The target is an ArsR family transcriptional regulator.

Target sequence: MSDYLEKRVKPIRRAIILGFLERSKAYTSNADILMSVINGTPDGVTAYYSEVVEDLRWLEEKGYVVLNGLNTIVVEATPAGRRIARRENVDPGIARDTPEV

Starting binder sequence: SINYRYTPEEIKTEIELLIGHYEQFVETKDSVSRKALESALRILKALDRSGQLSPADRAKFLEYAGKAEAFLAAN

This is the structural model for those sequences.
């Protein structure tokens, strides 16, 4: 179970996040909207809010997003995160083959 | 449900996200953009029910909520 989570589930969620941000105005959304996007994607991958926050912090640490907010988490993709979303770069912690949105 | 009181700046950001995701769904009509728009609506409806929207913010929310709901029903 632990290898499946780290090698499959988390990389898929991170890819969904960056892929959606790339298609979003100003490459920006928030954690609640992103949780709905993940849970609405047909691939069967689901996430609790805390798991979305963990993925967002992972993406921030890697320099792929900027997080802001006091009572909500506003998320903006960086140029590096956008390159991942466009498959112009790779990261083993982010899936390359995600469901098309 | 909204558990915390948002700052005025956070509320304006949520309105901008509603507008942006509405425009995105109008353009793409895909299921993911639909989910994003529905989520943005839910958030602002909850903020409105809890009395957190200023009169100006509420007017802008209702304008775009009306547009978004009409487009969702048609698509």
């Amino acid at each position: 179970m632990s290898d499946y989570l780290e090698k499959r589930v988390k990389p898929i969620r991170r890819a969904i996040i960056l892929g959606f941000l790339e298609r979003s105005k100003a490459y920006t959304s928030n954690a609640d909207i992103l949780m709905s996007v993940i849970n609405g994607t047909p691939d069967g991958v689901t996430a609790y809010y805390s798991e979305v926050v963990e993925d967002l912090r992972w993406l921030e640490e890697k320099g792929y997003v900027v997080l802001n907010g006091l009572n909500t988490i506003v998320v903006e993709a960086t140029p590096a995160g956008r390159r991942i979303a466009r498959r112009e770069n790779v990261d083993p912690g982010i899936a390359r083959d995600t469901p098309e949105v | 449900s909204i558990n915390y009181r948002y700052t005025p700046e956070e509320i304006k950001t949520e309105i901008e996200l509603l507008i942006g995701h509405y425009e995105q769904f109008v353009e793409t009509k895909d299921s993911v953009s639909r989910k994003a728009l529905e989520s943005a609506l839910r958030i602002l409806k909850a903020l409105d029910r809890s009395g957190q929207l200023s009169p100006a913010d509420r007017a802008k929310f209702l304008e775009y909520a009306g547009k978004a709901e009409a487009f969702l029903a048609a698509n």

All structures and binding effects described here are computed predictions, not measurements.

## Position 14

Is the variant with E to L at binder position 14 likely to gain or lose affinity?

Result: Likely neither; affinity probably holds.

E14, in the binder's first helix, hydrogen-bonds to target N30, while leucine only grazes N30 and T72. That bond seems dispensable, but with nothing gained, E14 stays.

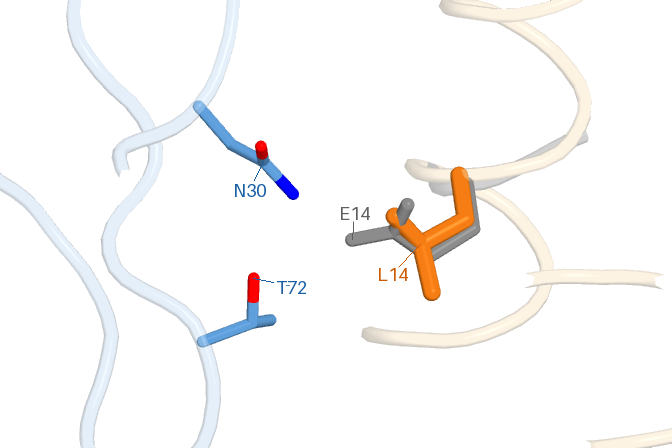
E to L at position 14 beside target N30 and T72, with the old side chain gray, the new one orange and target residues blue. In every panel, a dashed line is a polar contact in that particular model; the discussion ignores those that don't recur across predictions.

## Position 28

What verdict would you give T to Y at position 28?

Result: Favourable; predicted binding goes up.

Threonine in this first-helix position hardly reaches target R23, whereas tyrosine packs against it. Aromatic rings are good partners for arginine, which may explain the gain. This becomes the best design so far.

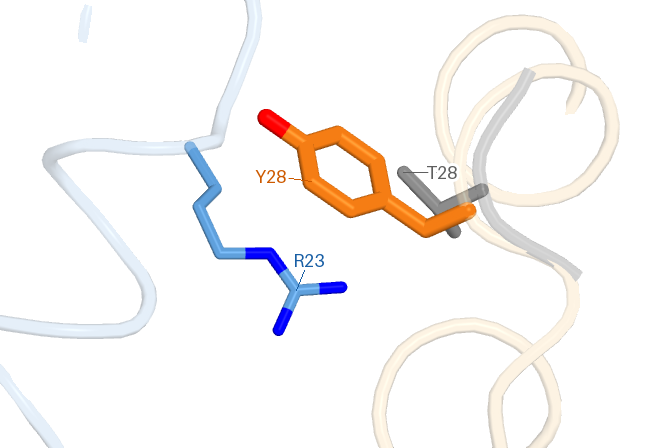
T to Y at position 28, with target R23.

## Position 21

Does binding rise after H to Y at position 21?

Result: No, it is predicted to stay flat.

H21, in the first helix, rests against target F20 and I33 and hydrogen-bonds to S29. Tyrosine keeps these contacts and adds hydrogen bonds to target S24 and the T28 backbone. However, binder Q24 loses its packing on target F20, perhaps cancelling the benefit. The mutation is set aside.

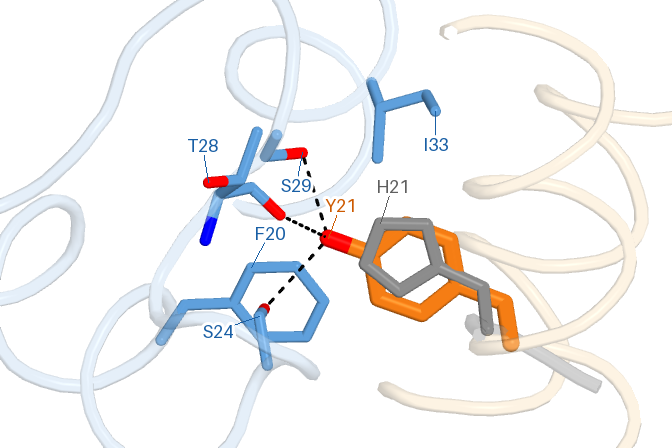
H to Y at position 21, with target F20, S24, T28, S29 and I33.

## Position 23

Is E to Y at position 23 likely to gain or lose affinity?

Result: Likely to lose a great deal.

Binder E23 forms a salt bridge from the first helix to target K25. Uncharged tyrosine finds no lasting contact, and the binder shifts on the target. The charge pair may help hold it in place, and E23 stays.

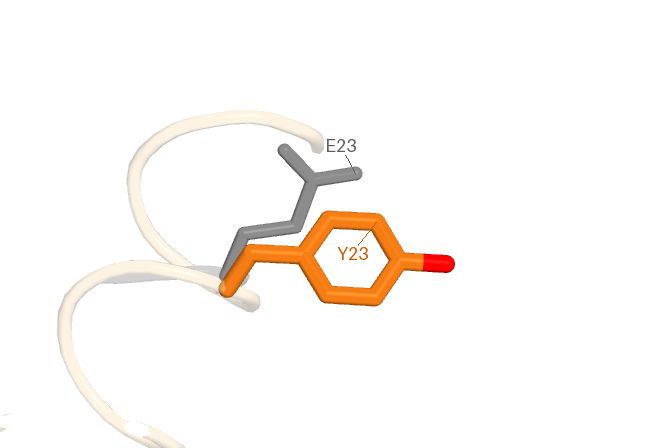
E to Y at position 23, with the old binder laid onto the new pose and no target residue close enough to draw.

## Position 17

How would you judge L to A at position 17?

Result: Unfavourable; predicted binding drops sharply.

From the middle of the first helix, L17 nestles against target T28, S29, N30 and I33. With alanine, no reliable bound arrangement emerges, probably because a methyl group cannot fill that space. L17 is retained.

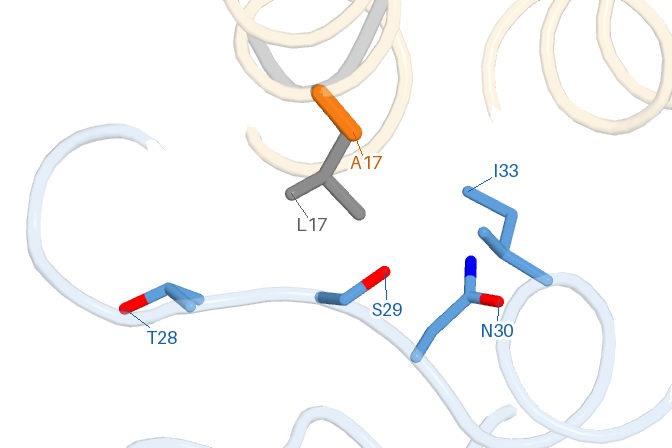
L to A at position 17, laid onto the earlier design's pose, with target T28, S29, N30 and I33.

## Position 33

Does binding rise after S to D at position 33?

Result: No, it is predicted to fall steeply.

Binder S33, in the second helix, only brushes target R23, and aspartate makes a salt bridge with it. Meanwhile, binder Q24 loses its hydrogen bond to the R23 backbone, and binder V32 loses contact with target V37. The new charge pair may cost more in local fit than it repays, so serine stays.

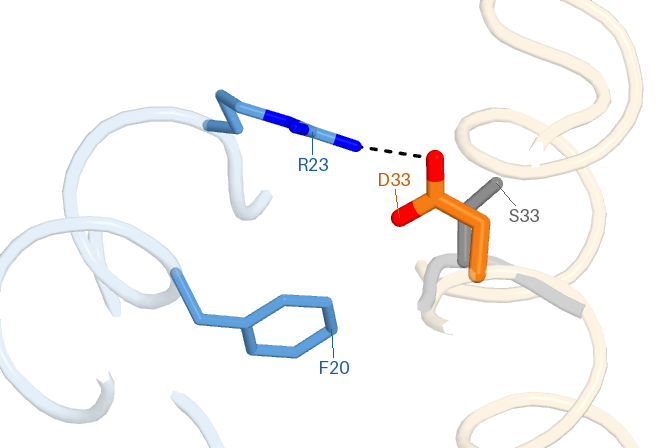
S to D at position 33, with target F20 and R23.

## Position 28 again

Would you expect Y to R at position 28 to gain or lose affinity?

Result: It is expected to lose heavily.

Like tyrosine, arginine lies against target R23, and it adds a hydrogen bond to the backbone of target V101. But it also brings two positive charges together, and repulsion plausibly dominates. Y28 is kept.

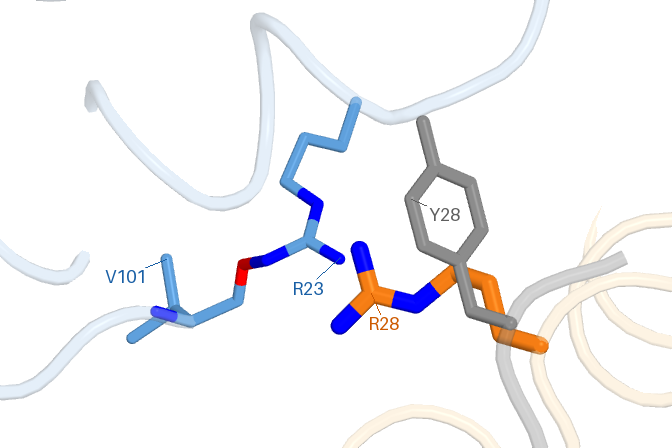
Y to R at position 28, with target R23 and V101.

## Position 10

What is your verdict on E to D at position 10?

Result: Unfavourable; computed binding goes down.

E10 reaches from the first helix into a target loop, hydrogen-bonding to N71 and the backbones of L70 and N71, and packing against N71 and T72. Aspartate keeps only the N71 backbone bond, and binder Y6 loses contact with N71. The charge is unchanged, so shorter reach is the likely problem. E10 stays.

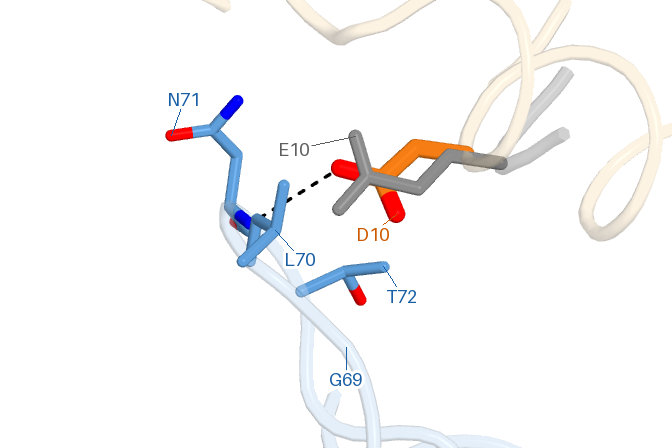
E to D at position 10, with target G69, L70, N71 and T72.

## Position 24

Does binding rise after Q to L at position 24?

Result: Yes, it is predicted to rise.

Q24, in the first helix, touches target F20 and hydrogen-bonds to the R23 backbone. Leucine gives up that bond and packs against both residues. A nonpolar side chain seems better matched to the phenyl ring and arginine's hydrocarbon stem. L24 joins Y28 in the best design so far.

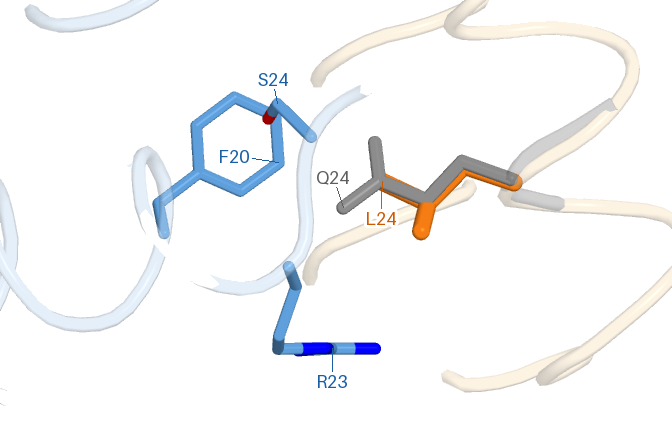
Q to L at position 24, with target F20, R23 and S24.

## Position 10 again

Is E to T at position 10 likely to gain or lose affinity?

Result: Likely to lose, by a wide margin.

Threonine makes none of glutamate's hydrogen bonds to target L70 and N71, and merely skims T72. Binder Y6 again loses N71, although binder V32 gains contact with target V101. Short and uncharged, threonine apparently cannot hold this loop, so it is dropped.

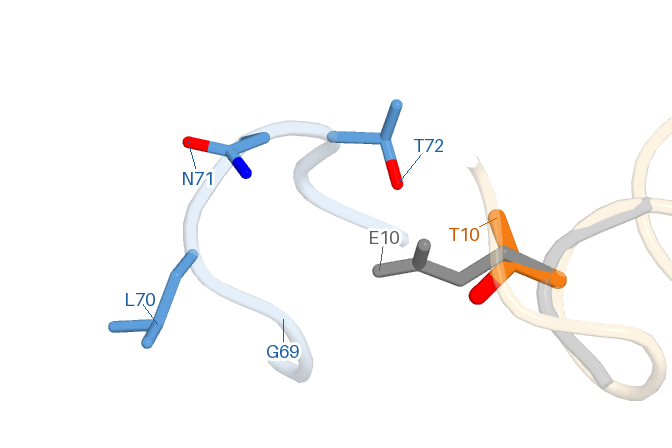
E to T at position 10, with target G69, L70, N71 and T72.

## Position 39

What verdict would you give S to R at position 39?

Result: Unfavourable; modelled binding goes far down.

S39, in the second helix, sits against target I33 and hydrogen-bonds to target S36. The arginine variant has no dependable pose, perhaps because so long a side chain cannot fit there. Serine remains.

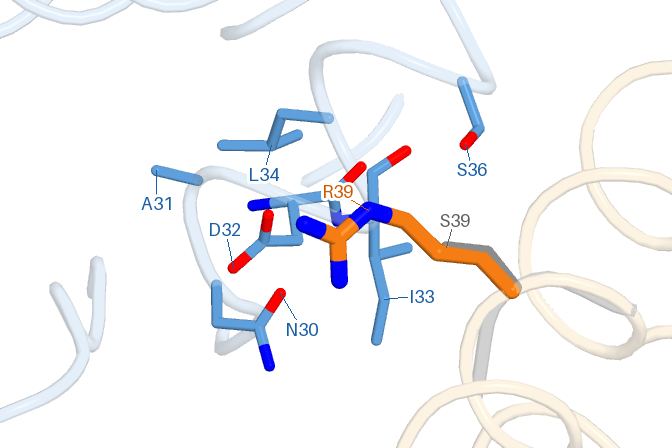
S to R at position 39, laid onto the earlier design's pose, with nearby target residues including D32, I33 and S36.

## Position 21 again

With L24 now in the binder, does binding rise after H to Y at position 21?

Result: Yes, predicted binding rises.

Tyrosine again preserves histidine's contacts with target F20, S29 and I33, while packing against and hydrogen-bonding to S24. Binder V32 also picks up target V101. This time binder residue 24 keeps its hold on F20, suggesting that leucine tolerates the larger neighbour better than glutamine does. Y21 enters the best design so far.

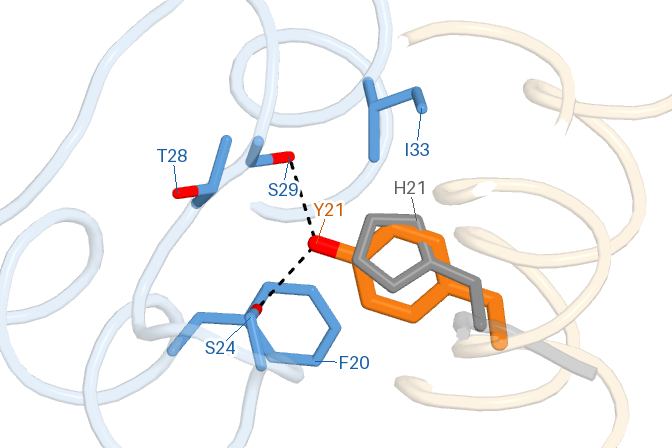
H to Y at position 21, with target F20, S24, T28, S29 and I33.

## Position 16

Is E to R at position 16 likely to gain or lose affinity?

Result: Likely to lose much of it.

Binder E16, in the first helix, forms a salt bridge with target K25. With arginine, the model finds no convincing complex, presumably because attraction turns into repulsion. E16 is kept.

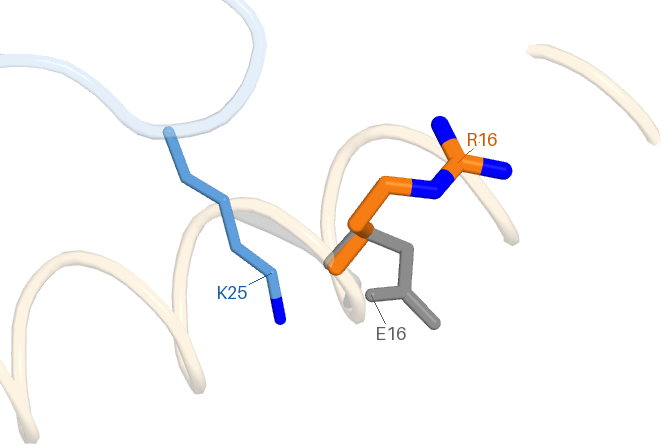
E to R at position 16, laid onto the earlier design's pose, with target K25.

## Position 24 again

How would you judge L to F at position 24?

Result: Unfavourable; predicted binding falls a long way.

Phenylalanine touches target F20 and R23 just as leucine does, and binder R42 gains a hydrogen bond to target S36. These contacts do not explain the loss, though the rigid ring may fit less comfortably. L24 stays.

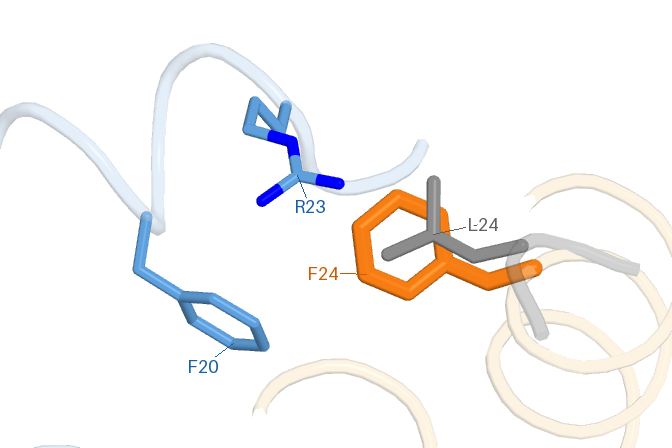
L to F at position 24, with target F20 and R23.

## Position 10 revisited

With Y21 and L24 in the binder, does binding rise after E to D at position 10?

Result: No, it is predicted to fall.

Aspartate now bonds to the backbone of target L70 and touches T72, but loses glutamate's bonds to N71. Binder T7 gains contact with L70, while binder Y6 loses N71 and binder E23 loses its salt bridge to target K25. Aspartate again seems too short to span the loop, and E10 stays.

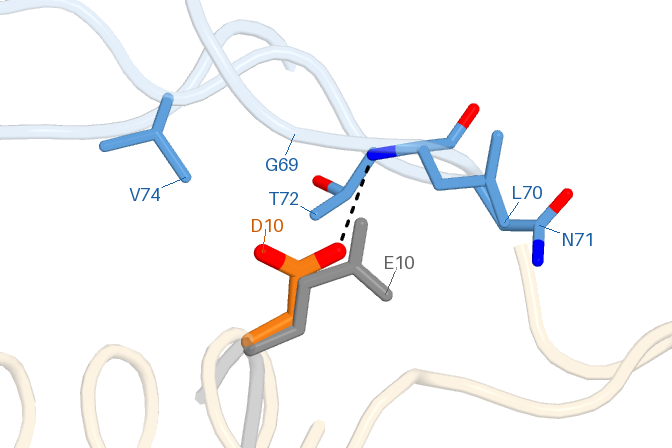
E to D at position 10, with target G69, L70, N71, T72 and V74.

## Position 39 again

Is S to G at position 39 likely to gain or lose affinity?

Result: Likely to lose substantially.

Serine rests on target I33, whereas glycine scarcely contacts I33 or S36. A new hydrogen bond from binder R42 to target S36 evidently does not compensate. Glycine removes packing and may also loosen the helix, so S39 is retained.

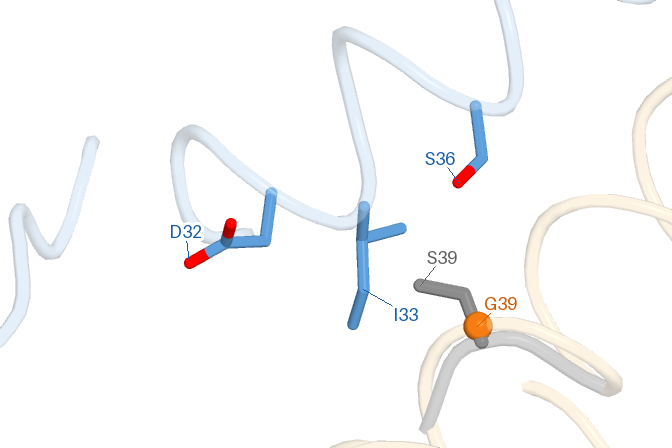
S to G at position 39, with target D32, I33 and S36.

## What this target wants

The best design overall carries T to Y at position 28, Q to L at position 24 and H to Y at position 21. It is predicted to bind far better than the starting design, with a confidently modelled interface.

Final binder sequence: SINYRYTPEEIKTEIELLIGYYELFVEYKDSVSRKALESALRILKALDRSGQLSPADRAKFLEYAGKAEAFLAAN

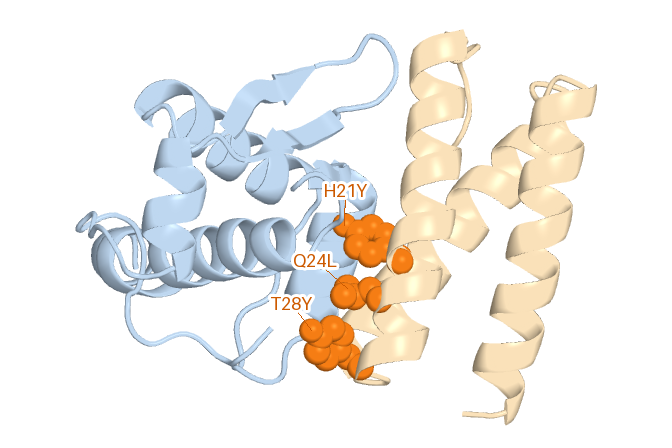
The final complex, with the target pale blue, the binder pale orange and side chains that differ from the start as orange spheres.

The predictions favour well-fitted packing around target F20, R23 and I33. On the binder, that means leucine at 17 and 24, tyrosine at 28 beside R23, and tyrosine at 21, which helps only once L24 is present. Position 39 suits a small serine against target I33.

They also favour glutamates at binder positions 16 and 23, facing target K25, and at 10, where the side chain's length appears necessary to engage the target's L70 to T72 loop. Binder position 14 is more forgiving, accepting glutamate or leucine.

The changes they disfavour are positive charge beside target R23 or K25, loss of the acid at binder position 23, shorter side chains at 10 or 17, phenylalanine at 24, and arginine or glycine at 39. Even a new salt bridge, as with aspartate at 33, can come with weaker predicted binding when neighbouring contacts are lost.